# Substitutions in a minibinder against a YgjP-like metallopeptidase domain

A tyrosine marked one end of the strand at the centre of the target site, on a bacterial YgjP-like metallopeptidase domain-containing protein. The binder was a 72-residue miniprotein. All structures and binding effects described here were computed, not measured.

Target sequence: MNQGYVRMARMLTDIQYDRCKTARARIRGEKLLIRIPLRWPAERKLDAIRRFAAWAEKQKVLPSPSAPPPSLDPAEFSRLVERVNQETFDVPINGVKLGNARYSRLAQVNVKTKNLTFSRFAVAGMPEKALRYLVVHELAHLLVPNHSPAFWQQVALHVPDFRLQRHIAREHYRSAVQRLEG

Starting binder: MAAFLSDDQKEKLKEAVESNDFRSIIRPLRGAKNPKELQEAMIFIAILRAEKEANKKGPSRVRVLIYLFFRV

Predicted structure:
């Protein structure tokens, strides 16, 4: 009876738009590689991606959704946060930890202590750009503690499509929590 | 079965992406009733953003990384 909670597999998909004349797809490892003519109308591109997604599903190369999520190495994640900080704001931070939150808070920062906490359920397996957005968002709070226009200007400087990445991060988190409860 | 986004919604999304109107971009995402509808909206939005970037630079290559979700 868990039809609304049916397990979902995910596949990293690399879509290249260029001057080719035909759309094509291939699977290398656990990635789906799609090449689509840049000048096709958006609706035709969407239709092609749908067809390639259906094709990929039939190839039985999808990761198993019943496998436990990969362990996230806290030290490796801390290095990621440090690297993003060095590339962006280069602000002092005191610590980074992975918490077990399963509610709407994907991450948080304590501005006084300069400690950052990220939900391990949010960050595990999160698409790379969405994860970068999440880290940038929390680091930006060390400069601008509220969500004023100045805050979003700082975020947008480093993640121009932050609104899309925010939604992707939230949907990733919701899906991960749902899978655990399900 | 591509009926989730109506032609009107597609046109409104094209305008919203062009003007960076975040409220209008997320409206179809909030209206999705299942993971497949959500995925199609996200794919269409990603296509529109890639087209906008390509139009800024003339003929060029644009690369997008996304996750597709499949029922197993």

That tyrosine, target Y17, lay against binder A50, V62 and V64. The binder's C-terminal strand paired with the target strand through backbone hydrogen bonds, while I43 and I47 of its third helix packed against target L46 and I49. Each design was made from the running best and compared with it.

## The third helix and the strand's C-terminal end

The first design was A50→I + A54→F. Binder A50 had touched target Y17, and A54 had touched target L38. The pair was predicted to leave binding essentially unaltered and was not kept. I50 reached target I15, Q16 and Y17, and F54 met Y17 and L38. However, the pose shifted and contacts were lost elsewhere, including that of binder I47 with target A42, which may have offset the added packing.

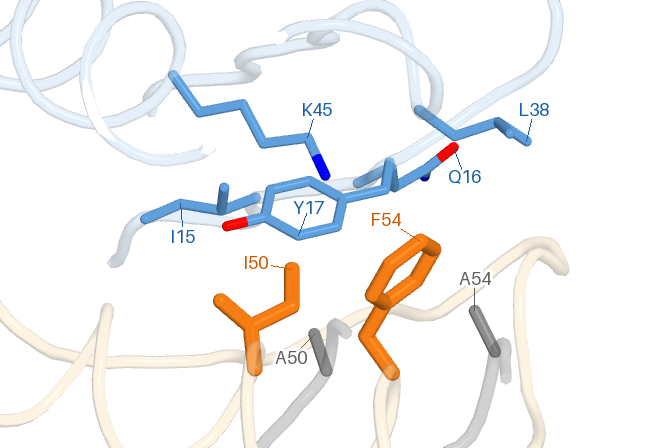
A50→I + A54→F near target I15, Q16, Y17 and L38, with old side chains in gray, new ones in orange and target residues in blue. Only one of the repeated predictions is pictured each time, with dashes for its possible hydrogen bonds; a bond that most other predictions lack is treated as absent in the text.

F70→L replaced a binder ring that packed against target M11, A53, E57 and L62, and whose backbone bonded to target A9. The variant was expected to gain affinity and became the running best. Leucine kept all these contacts except L62, and binder E51 now touched target A42. A smaller, more flexible hydrophobe may have fitted more easily between the target's strand and helix.

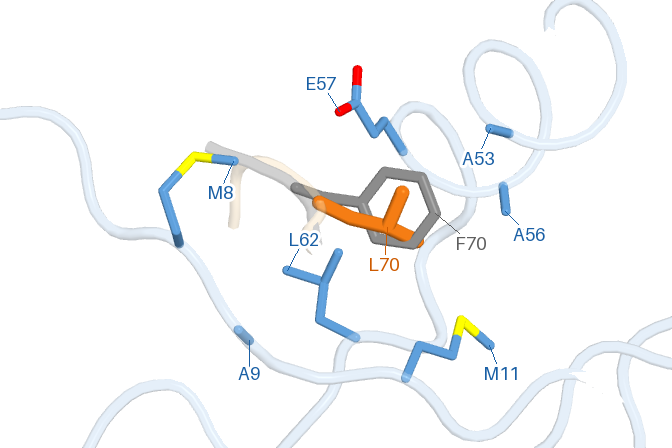
F70→L among target A9, M11, A53, E57 and L62.

R71→P altered the next binder residue, which touched target V6, M8 and E57 and made a backbone hydrogen bond to E57. Predicted binding went down sharply, and the substitution was discarded. The hydrogen bond and the V6 contact disappeared, the pose moved, and binder L70 lost touch with target E57. Proline lacks an amide hydrogen and restricts the backbone, so it probably disrupted this end of the strand.

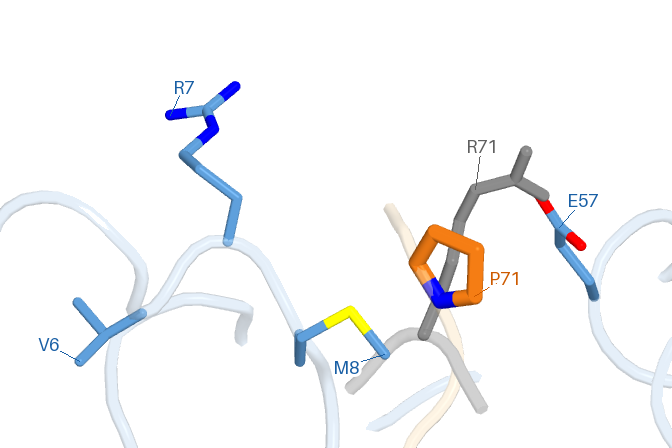
R71→P beside target V6, R7, M8 and E57.

## Chain ends, the loop and the helical salt bridge

In M1→H + F4→W + K36→H + V72→W, neither binder M1 nor F4 had a steady target contact. K36 had formed a salt bridge with target E57, and V72 had bonded to the backbone of target R7 while touching R7, A9 and L62. This design was modelled to bind far more loosely and was dropped. No reliable placement on the target emerged. Loss of the charge at binder position 36 or crowding at 72 could have contributed, but neither was tested alone.

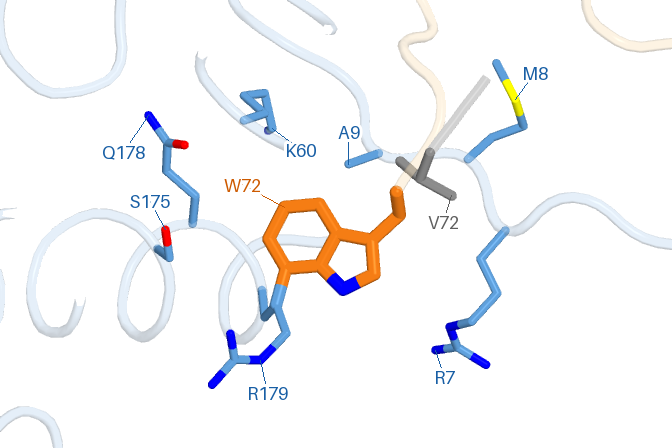
V72→W near target R7, M8 and A9.

A2→P + S60→K changed two binder loop residues. A2 had no lasting contact, and S60 only grazed target Y17, D18, R19 and L38. When introduced, the pair impaired predicted binding and was set aside. Both new residues made only marginal contact, but the binder shifted, taking F44 off target L46 and E51 off target A42. Binder R49 gained a salt bridge with target E171 while approaching the like-charged R174. The shift may explain the loss, although neither substitution could be singled out.

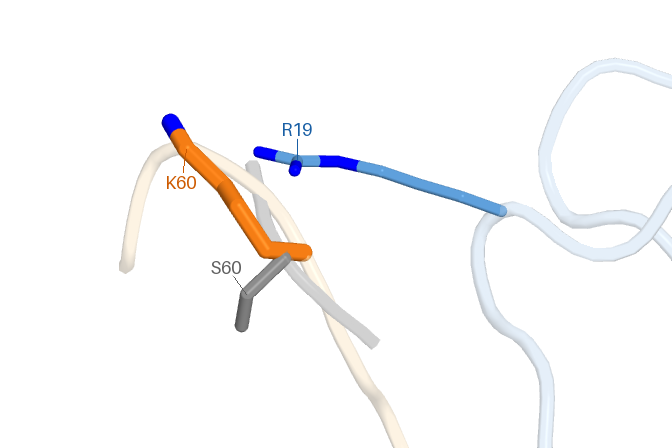
S60→K near target R19, with the earlier binder laid onto the new pose.

K36→R exchanged the binder lysine that paired with target E57. The variant showed about the same computed binding, and lysine was retained. Arginine formed the same salt bridge, suggesting that either positive side chain could serve.

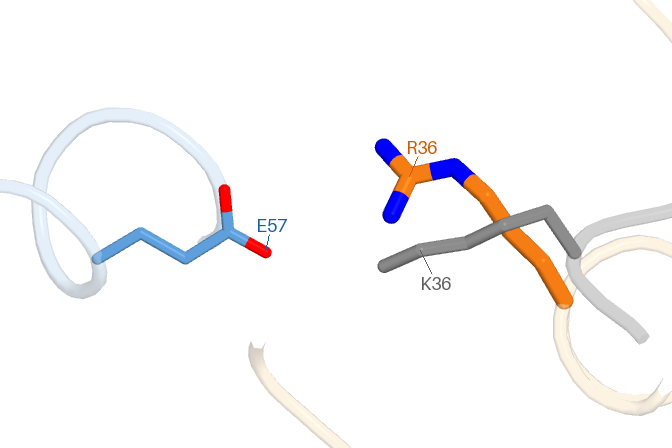
K36→R beside target E57, with the earlier binder superposed on the new pose.

## Along the paired strand

L70→T returned to the binder leucine lying against target M11, A53 and E57. Swapped into the running best, it severely impaired predicted binding and was rejected. Threonine kept the backbone bond to target A9 and the E57 contact but no longer reached M11 or A53. Binder F44 and E51 also lost packing against the target helix. Taken with phenylalanine and leucine, this suggested that the position needed a nonpolar side chain long enough to reach into the pocket.

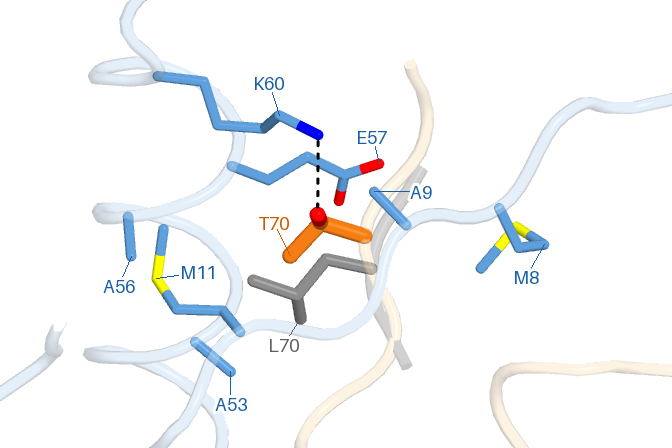
L70→T among target A9, M11, A53 and E57.

R71→E reversed the charge of the binder residue touching target V6, M8 and E57. The variant was expected to keep roughly the affinity of the running best and was not adopted. Glutamate preserved the V6 and M8 contacts and the backbone hydrogen bond to E57, despite placing like charges close together. The contrast with proline implied that the backbone mattered more here than the charge.

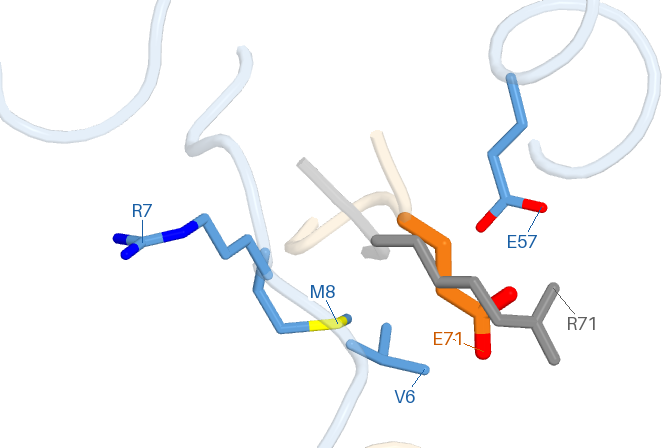
R71→E beside target V6, M8 and E57.

P59→L + V64→T combined a binder loop residue that brushed target L38 with a strand residue bonded to the backbone of target I15. Predicted binding went up, and both substitutions entered the running best. L59 still only brushed L38, T64 kept the backbone bond, and binder V62 lost its packing on target Y17. These contacts did not explain the gain, and the two substitutions were not separated.

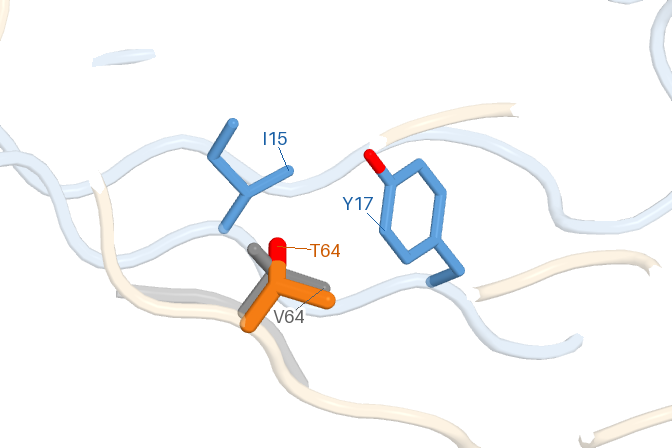
V64→T near target I15 and Y17, with the earlier binder laid onto the new pose.

## The second helix and the middle of the strand

L29→Y changed a residue in the binder's second helix that had no steady target contact. The design was modelled to bind much like the running best and was not carried forward. Tyrosine made no steady contact either, consistent with the neutral result.

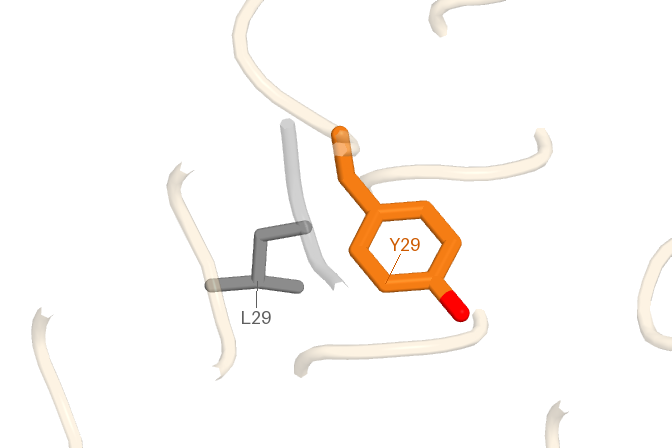
L29→Y, with the earlier binder superposed on the new pose and no target residue close enough to draw.

In M42→T + L65→K, binder M42 had made no lasting contact, whereas L65 had packed against target D14. The pair had no appreciable effect on predicted binding and was left out. T42 stayed clear of the target, and K65 touched D14 without forming a salt bridge, so the added charge apparently went unused. Binder R63 moved its packing from target D14 to Q16.

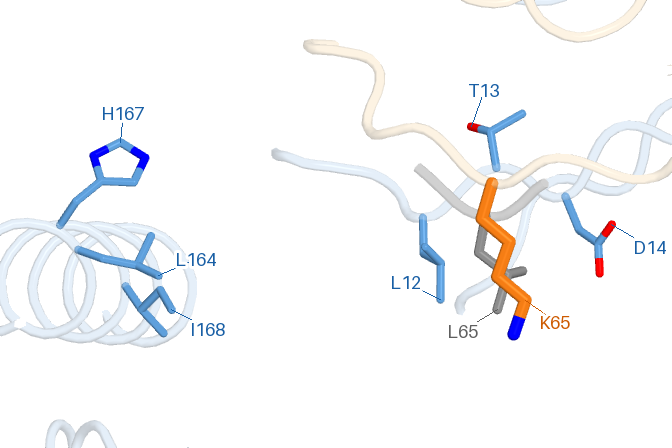
L65→K near target L12, T13 and D14.

L65→R then changed the same binder leucine beside target D14 on its own. The variant showed essentially unchanged computed binding, and leucine stayed. R65 touched target L12 and formed a salt bridge with D14, but it lay near the positive target K31, and binder R63 lost its own bridge to D14. One ion pair had apparently been traded for another.

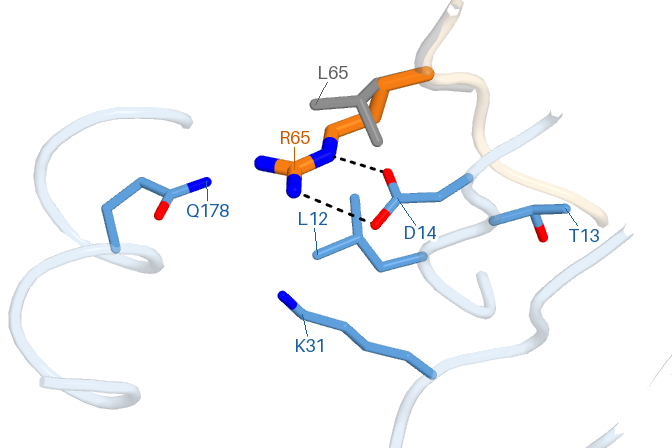
R65 of the L65→R design near target L12, D14 and K31, with the earlier binder laid onto the new pose.

F22→E + K57→F + I66→L + F69→Y spanned the binder's helices and strand. F22 and K57 had no steady contacts, I66 bonded to the backbone of target T13 and touched T13 and I15, and F69 lay against target R10. Swapped into the running best, the set boosted predicted binding and was carried forward whole.

Y69 kept the R10 contact and added a hydrogen bond to target H172, which phenylalanine could not supply. L66 kept the backbone bond and the I15 contact, E22 touched target D161, and F57 made no steady contact. Binder I26 now packed against target R163 and L164, and binder L38 against target E171. This broader contact with a further target helix plausibly helped, but no substitution could be credited individually.

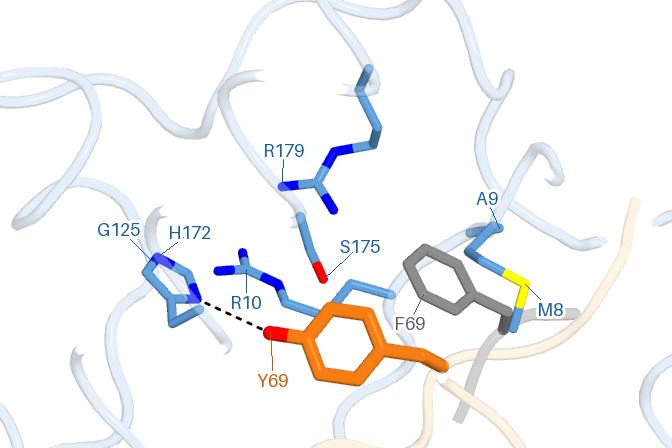
F69→Y near target R10 and H172.

## Helical contacts and their surroundings

R23→Y + E51→I + T64→M + R71→V included the replacement of binder E51, which touched target A42 and formed a salt bridge with target K45. Binder R23 had sat near the like-charged target R163, T64 had bonded to the backbone of target I15, and R71 had touched target V6 and bonded to E57. The variant was expected to lose a great deal of affinity and was discarded. Its position on the target could not be modelled with confidence. Removal of the K45 salt bridge was one possible cause among several.

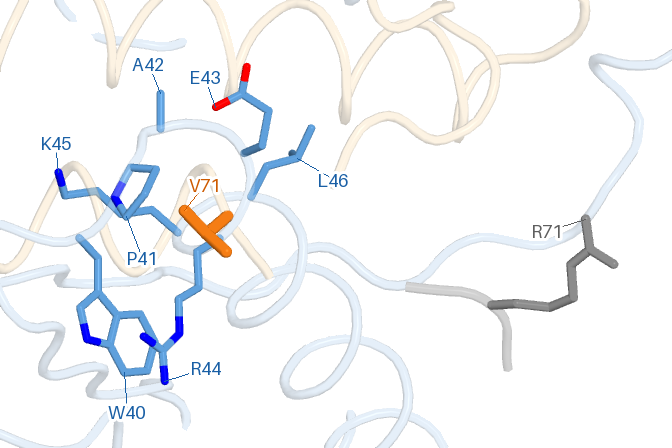
R71→V with target W40 to L46 drawn, the variant laid onto the earlier design's pose.

E51→R changed only the binder glutamate that met target A42 and K45. Predicted binding fell steeply, and glutamate was retained. Again, no dependable pose was obtained. Arginine would replace attraction to K45 with repulsion, and the failure of the isoleucine-containing design was also consistent with a need for negative charge here.

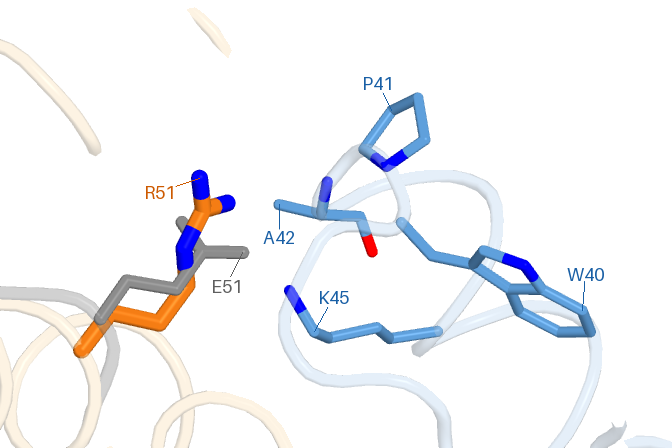
E51→R with target W40, P41, A42 and K45, the variant superposed on the earlier design's pose.

S19→A altered a residue in the binder's first helix with no steady target contact. The design was modelled to bind about as well as the running best and was not kept. Alanine likewise stayed off the target, which probably accounted for the lack of effect.

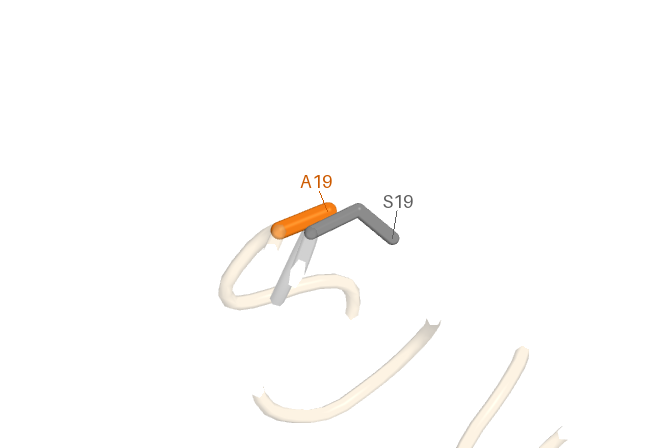
S19→A, with no target residue near enough to be drawn.

## The resulting interface

The best design overall carried F22→E + K57→F + P59→L + V64→T + I66→L + F69→Y + F70→L. Its predicted binding was far better than that of the starting binder, and its interface was modelled with confidence.

Final binder: MAAFLSDDQKEKLKEAVESNDERSIIRPLRGAKNPKELQEAMIFIAILRAEKEANKFGLSRVRTLLYLYLRV

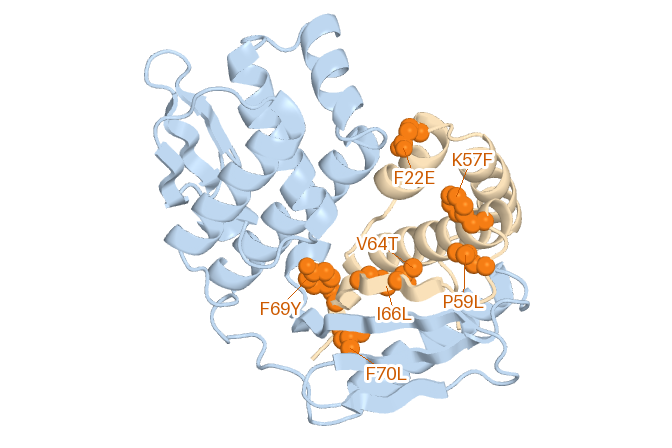
The final complex, with the target in pale blue, the binder in pale orange and side chains that differ from the start as orange spheres.

The predictions favored an intact binder strand, with positions 62, 64, 66, 68 and 70 hydrogen-bonded to the backbone of target Y17, I15, T13, M11 and A9. Against target M11 and A53, binder position 70 did best with leucine, less well with phenylalanine and far worse with threonine. Position 71 accepted either charge with its backbone bond to target E57 preserved, and position 65 accepted leucine, lysine or arginine.

On the third helix, the models favored glutamate at binder position 51 opposite target K45, and accepted lysine or arginine at 36 opposite target E57. Binder I43 and I47 supplied nonpolar packing on target L46 and I49, although they were never varied. Binder Y69 at target H172, and packing along the target helix from R163 to E171, accompanied a predicted gain without being tested separately. Extra bulk near target Y17 brought no net benefit. The substitutions the predictions most clearly warned against were a short polar residue at binder position 70, proline at 71 and a positive charge at 51.